Interviewer: What surface of the target does the binder cover?

Designer: A mostly helical patch on a plasmid maintenance system killer protein from an unclassified Mesorhizobium, with exposed aromatic side chains among polar and basic ones. The structures and binding outcomes here are all computed, not measured.

Interviewer: The target sequence is: MLTYFSYQRLSSSMKVRFARKIDALVETDQANSTGLPAGVIASARTKLQFIRGARDERDLRQWTSLHFKRLKGDTNECSIRLNDQYRMHFTLDSSCQPNEIEVTFIGDPH

The starting nanobody, numbered sequentially rather than by an antibody scheme, is: QVQLVESGGGLVQPGRSLRLSCAASGYTSLLILMAWYRQAPGKQRELVASIFIDGDTDYADSVKGRFTISRDNGKNTVYLQMNSLKPEDTAVYYCNVPLRDYWGQGTQVTVSS

Predicted complex (target, then binder):
């Protein structure tokens, strides 16, 4: 049986990957090449660090400032807020442990 | 390990203000999200306010407009400015790092005539 600390660290880290190479730049020294505003880059980095420490969808729903929601249409696609205009979209696969996230879009979907 | 130390609690009259502080030390790279909780006698612990490292905040409905959470990332310190205090704000206030379940020992706030 894992200890509380070991369990939290080992089993609660969501795996993150990116569907688009441009979005993956957000966490690199080339983040300005995304064309995203600096505040959006900072928010995306913060929220990605949060997601990597989260256990599952419940952790995403718990914090109302994320404005987590499932998008209409296809299953598994989700959204969180980066600011009033910008969103991060991703798929969430809860059939895996750790749960898997694929970022599909960082931008203004409007 | 992260240590969290709350301070700034006390006894105050209704309508007055207090500012709570939570100083974090140790391996502070895990402080993406910080929160204040409170627990009144005989009640369940409730979330009061939270703040992400990028400044995004959220508040319980019962404190919106009266309380302000803020942080100084250079000092690894989170603050709760509590204005217009009411007797129902009487509780032990805890600082917390939600993703890692780190808690301070708490600081008592008592609002009474």
């Amino acid at each position: 049986m894992l200890t509380y600390f070991s369990y939290q660290r080992l089993s609660s880290s969501m795996k993150v990957r990116f569907a688009r190479k441009i979005d993956a730049l957000v966490e690199t020294d080339q983040a300005n090449s995304t064309g995203l505003p600096a505040g959006v880059i900072a928010s995306a980095r913060t929220k990605l660090q949060f997601i990597r420490g989260a256990r599952d969808e419940r952790d995403l729903r718990q914090w109302t400032s994320l404005h987590f929601k499932r998008l209409k249409g296809d299953t598994n696609e989700c959204s969180i807020r980066l600011n009033d205009q910008y969103r991060m979209h991703f798929t969430l696969d809860s059939s895996c442990q750790p749960n898997e996230i694929e970022v599909t879009f960082i931008g203004d979907p409007h | 390990q992260v240590q969290l130390v709350e301070s700034g609690g006390g006894l105050v009259q209704p309508g007055r203000s207090l500012r709570l502080s939570c100083a974090a030390s140790g391996y502070t790279s895990l402080l993406i999200l910080m929160a204040w909780y409170r627990q009144a006698p005989g009640k369940q612990r409730e979330l009061v306010a939270s703040i992400f490292i990028d400044g995004d905040t959220d508040y319980a409905d019962s404190v919106k407009g009266r309380f302000t959470i803020s942080r100084d990332n250079g000092k690894n310190t989170v603050y709760l400015q509590m204005n217009s205090l009411k007797p129902e704000d009487t509780a032990v206030y805890y600082c917390n790092v939600p993703l890692r379940d780190y808690w301070g020992q708490g600081t008592q706030v008592t609002v009474s005539s």

Each trial mutates the template, the best design so far. What does F52Y in CDR2 do?

Designer: Predicted binding is far weaker. The binder's F52 nestles among target T46, K47, F50 and L66, but tyrosine yields no reliable pose. Its hydroxyl may be hard to accommodate in that largely nonpolar space.

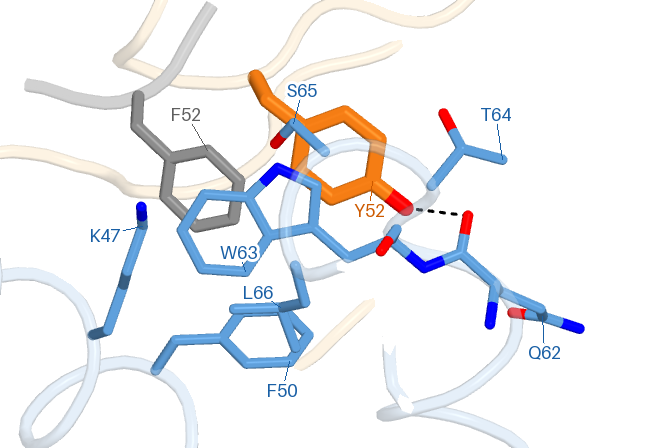
F52Y near target K47, F50 and L66, with the old side chain gray, the new one orange and target residues blue. Only one of the repeated predictions is pictured each time, with dashes for its possible hydrogen bonds; the description keeps to bonds found in a majority of the models.

Interviewer: And I32W, in CDR1?

Designer: The modelled interaction gets much weaker. I32 rests against target Q49 and F50, and with tryptophan the complex is uncertain. The large indole probably lacks room.

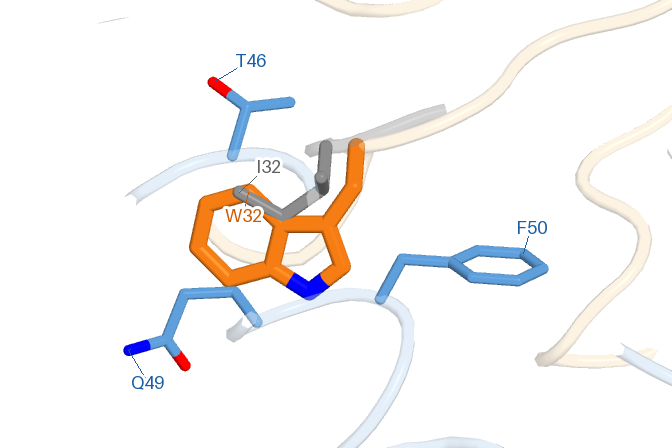
I32W beside target T46, Q49 and F50.

Interviewer: What about F52W with D101Q in CDR3?

Designer: The pair underperforms in silico. W52 keeps phenylalanine's contacts and adds a hydrogen bond to target S65, while position 101 makes no lasting contact either way. The contacts don't explain the decline, and neither mutation can be singled out.

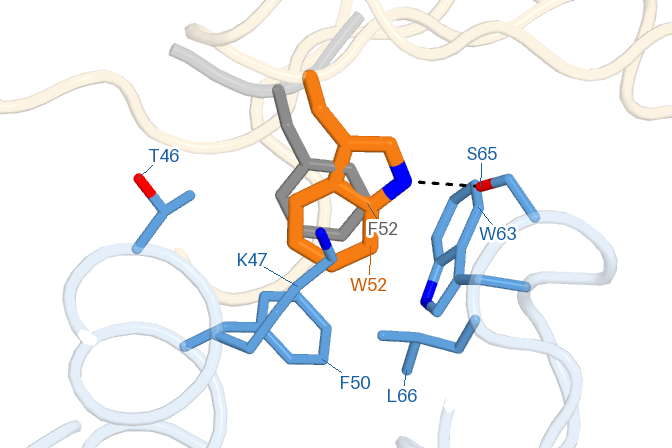
F52W among target T46, K47, F50, S65 and L66.

Interviewer: How does I32L fare alongside D54I in CDR2?

Designer: Predicted binding is sharply reduced, with no dependable pose. D54 hydrogen-bonds to target S43, touches T46 and forms a salt bridge with K47. Isoleucine cannot supply those polar bonds, while leucine moves the branch of the side chain facing Q49 and F50. Either change could be responsible.

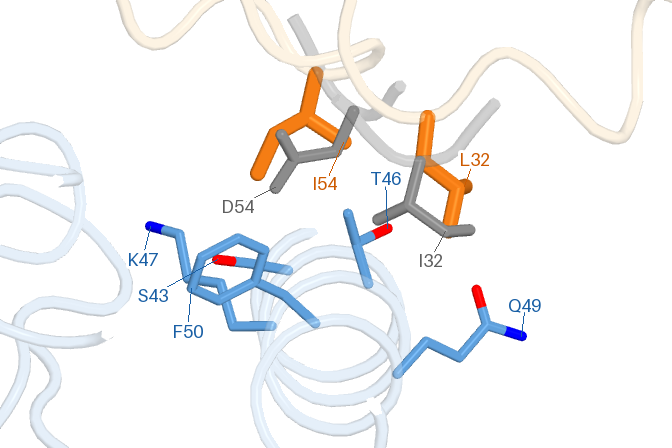
D54I and I32L near target S43, T46, K47, Q49 and F50.

Interviewer: What happens with F52L?

Designer: It underperforms badly in silico, and the binder cannot be placed with confidence. Leucine is hydrophobic, but it may fill the space beside target F50 and L66 less well than a flat ring.

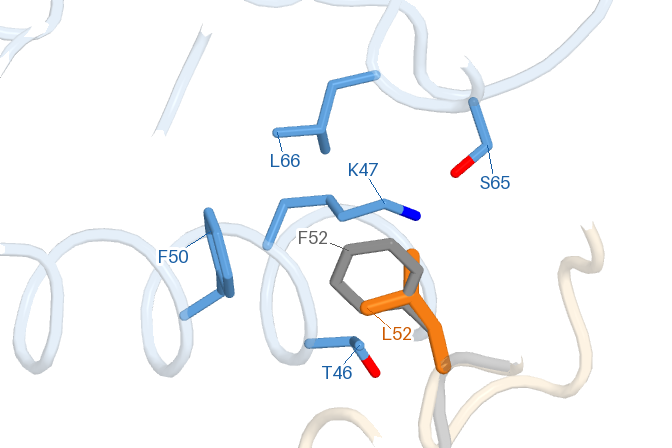
F52L laid onto the template's pose, near target T46, K47, F50 and L66.

Interviewer: And D56P, in CDR2?

Designer: Predicted binding is essentially unchanged, so the template stays. The salt bridge to target K47 gives way to glancing contact with K47 and S65, and binder F52 and I53 lose touch with T46. That bridge seems dispensable here, perhaps because D54 also pairs with K47.

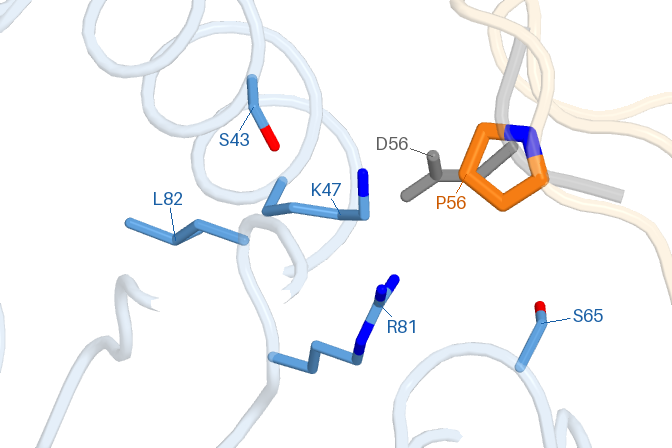
D56P near target K47, S65 and R81.

Interviewer: What does P98D do in CDR3?

Designer: Predicted binding is weaker. Proline lies against target W63, whereas aspartate only grazes Q49, and the binder shifts. Its L30 backbone gains a hydrogen bond to Q49 and I32 reaches T46, but L47, F52 and D54 lose contact with target W63, L66 and T46, respectively. A carboxylate is probably a poor partner for that indole.

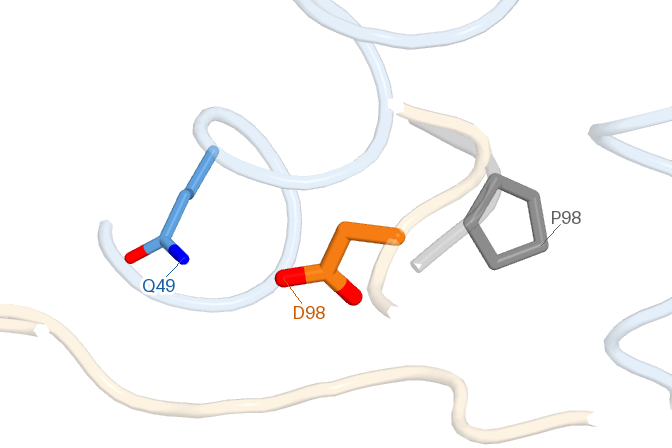
P98D near target Q49, with the old binder laid onto the new pose.

Interviewer: How about L33F, in CDR1?

Designer: The modelled interaction gets far weaker, and no convincing pose emerges. L33 touches both F50 and W63 on the target, where a rigid ring may be too bulky.

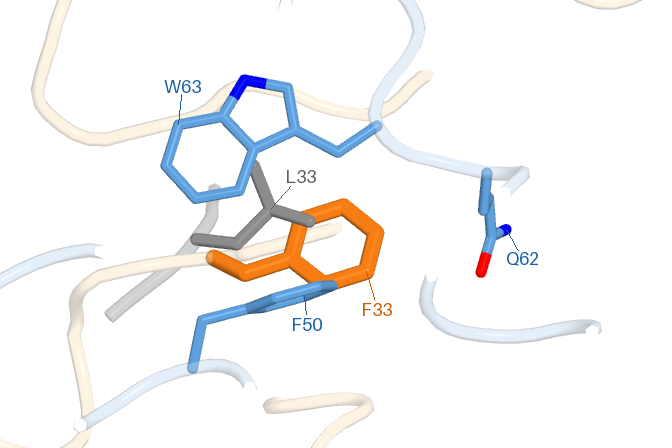
L33F beside target F50, Q62 and W63.

Interviewer: And L99G, in CDR3?

Designer: Predicted binding is greatly reduced. L99 covers target F50 and G53, and without its side chain the pose is unresolved. Glycine presumably leaves that surface uncovered and may loosen the loop.

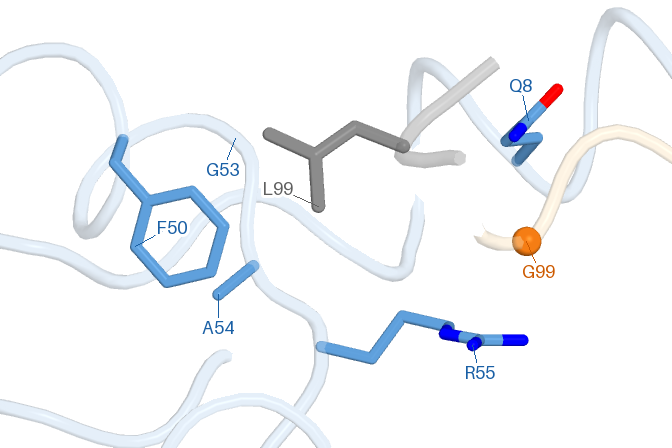
L99G laid onto the template's pose, near target F50, G53 and A54.

Interviewer: What comes of I32V?

Designer: Predicted binding is stronger, and this becomes the template. Valine keeps target Q49 and F50 and adds T46. The binder's S29 backbone also gains a hydrogen bond to Q49, and its R100 gains one to the backbone of target G53. A smaller branched side chain may let the surfaces settle closer.

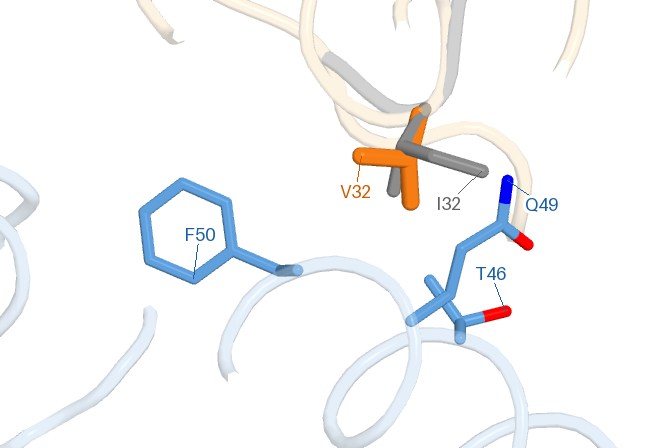
I32V against target T46, Q49 and F50.

Interviewer: What about S29P in CDR1 with R100G in CDR3?

Designer: Together they outperform the template in silico, and both carry forward. P29 keeps the backbone hydrogen bond to target Q49. R100 bonds to target S13 and G53 but sits near the positively charged R55, whereas glycine merely brushes R9. Binder A35 now meets W63, and D56 gains a salt bridge to R81. Less repulsion or a stiffer CDR1 could help, but the two effects cannot be separated.

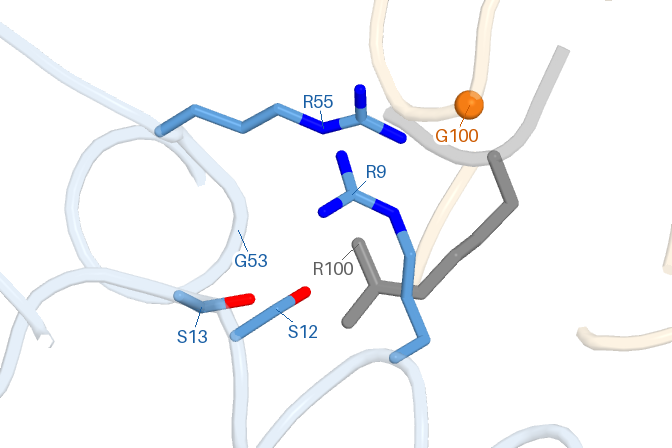
R100G near target R9, S13, G53 and R55.

Interviewer: And Y27F in CDR1 with D56N?

Designer: Predicted binding is much weaker, with no trustworthy pose. Y27 only skims target L10, while D56 pairs with K47 and R81, salt bridges that neutral asparagine cannot make. Yet D56P is tolerated in the starting design, so charge loss is an uncertain explanation, and Y27F may contribute.

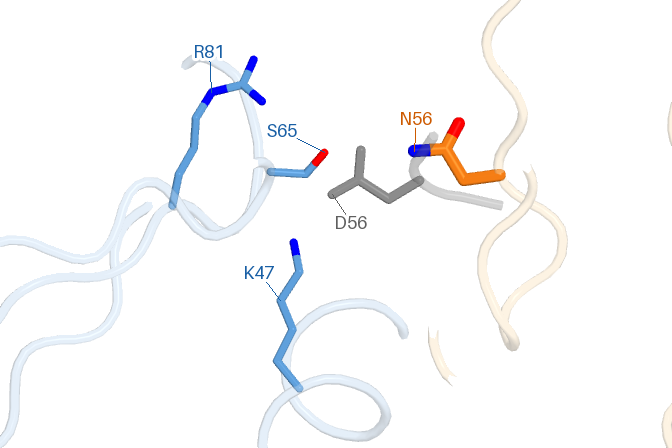
D56N near target K47, S65 and R81.

Interviewer: How does L30V in CDR1 do with G100Y?

Designer: The modelled interaction gets considerably weaker. V30 picks up faint contact with target Q49, and Y100, like glycine, hardly reaches R9. The binder moves, bringing its D58 against S65 but losing the P29 hydrogen bond to Q49, V32's contact with T46 and A35's with W63. Either mutation might drive that shift.

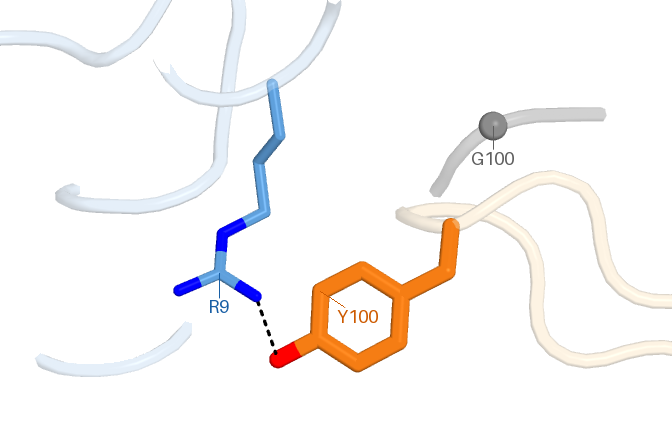
G100Y near target R9.

Interviewer: What about S50M in CDR2 with L99N?

Designer: Predicted binding is heavily reduced, and the binder's placement is unclear. The small S50 sits against target W63, where methionine might crowd it, and asparagine replaces the hydrocarbon covering F50 and G53 with a polar amide. Both are plausible causes.

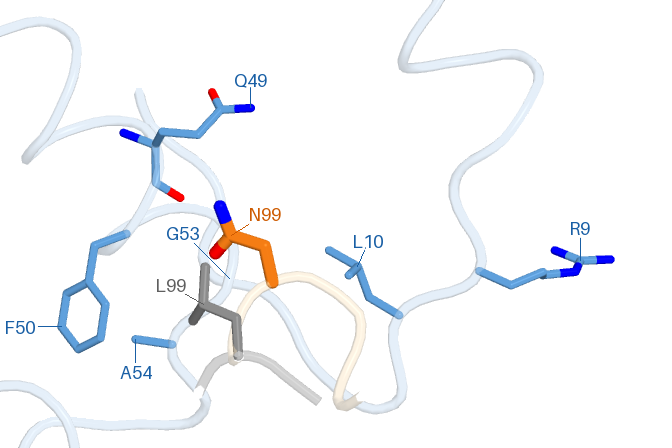
L99N near target Q49, F50 and G53.

Interviewer: And D54E?

Designer: It underperforms by a wide margin in silico. Glutamate retains the contacts with target S43 and T46 and the K47 salt bridge, and even forms a hydrogen bond to S43 that this template lacks. The contacts don't account for the result.

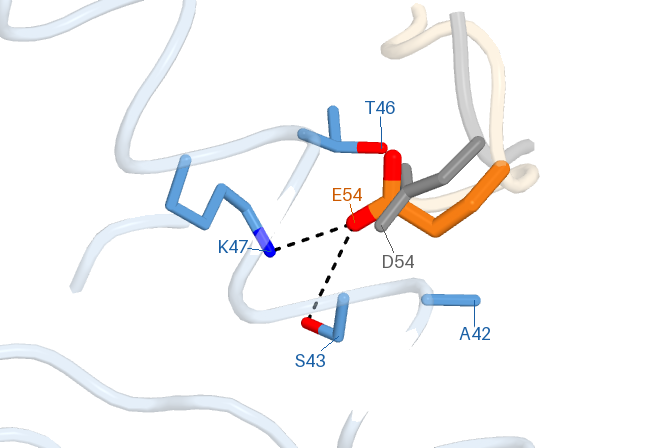
D54E beside target S43, T46 and K47.

Interviewer: What does I53T do in CDR2?

Designer: Predicted binding is improved, and the mutation is kept. Isoleucine leans on target T46, while threonine hydrogen-bonds to it. Pairing with the target's hydroxyl appears to suit this spot better than nonpolar contact alone.

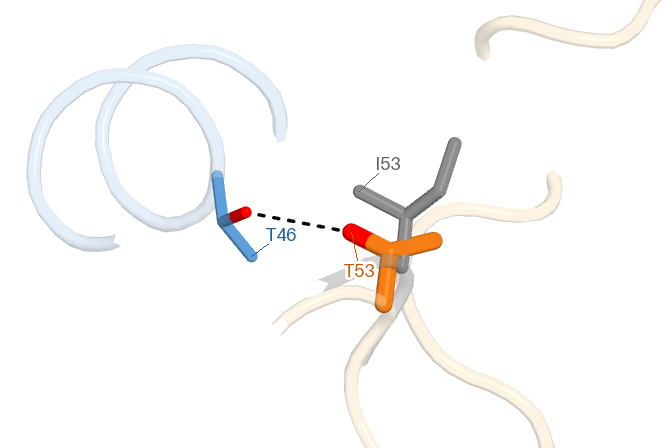
I53T beside target T46.

Interviewer: Which design is best overall?

Designer: The one carrying S29P, I32V, I53T and R100G. Its predicted binding is far stronger than the start's, and its interface is confidently modelled.

Its sequence is: QVQLVESGGGLVQPGRSLRLSCAASGYTPLLVLMAWYRQAPGKQRELVASIFTDGDTDYADSVKGRFTISRDNGKNTVYLQMNSLKPEDTAVYYCNVPLGDYWGQGTQVTVSS

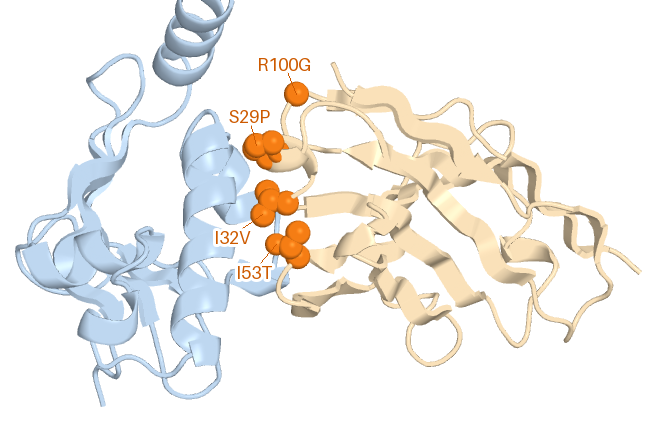
The final complex, with the target pale blue, the binder pale orange and side chains that differ from the start as orange spheres.

Interviewer: What does this target want from a binder?

Designer: The predictions favor closely fitted hydrophobic cover for target F50 and W63. On the binder, that means phenylalanine at 52, a compact valine at 32, leucines at 33 and 99, and proline at 98, with S50 and framework L47 also meeting W63.

Around that core, they favor polar partners: T53 for target T46, the short acidic D54 for S43 and K47, and the backbone at 29 for Q49. Binder D58 also bonds to T64, though no trial tests it, and D56 pairs with K47 but seems less essential. Proline at 29 and glycine at 100 are favored as a pair.

They argue against large rings at 32 or 33, tyrosine or leucine at 52, aspartate at 98, glycine at 99 and a longer acid at 54. An added hydrogen bond alone does not guarantee stronger predicted binding.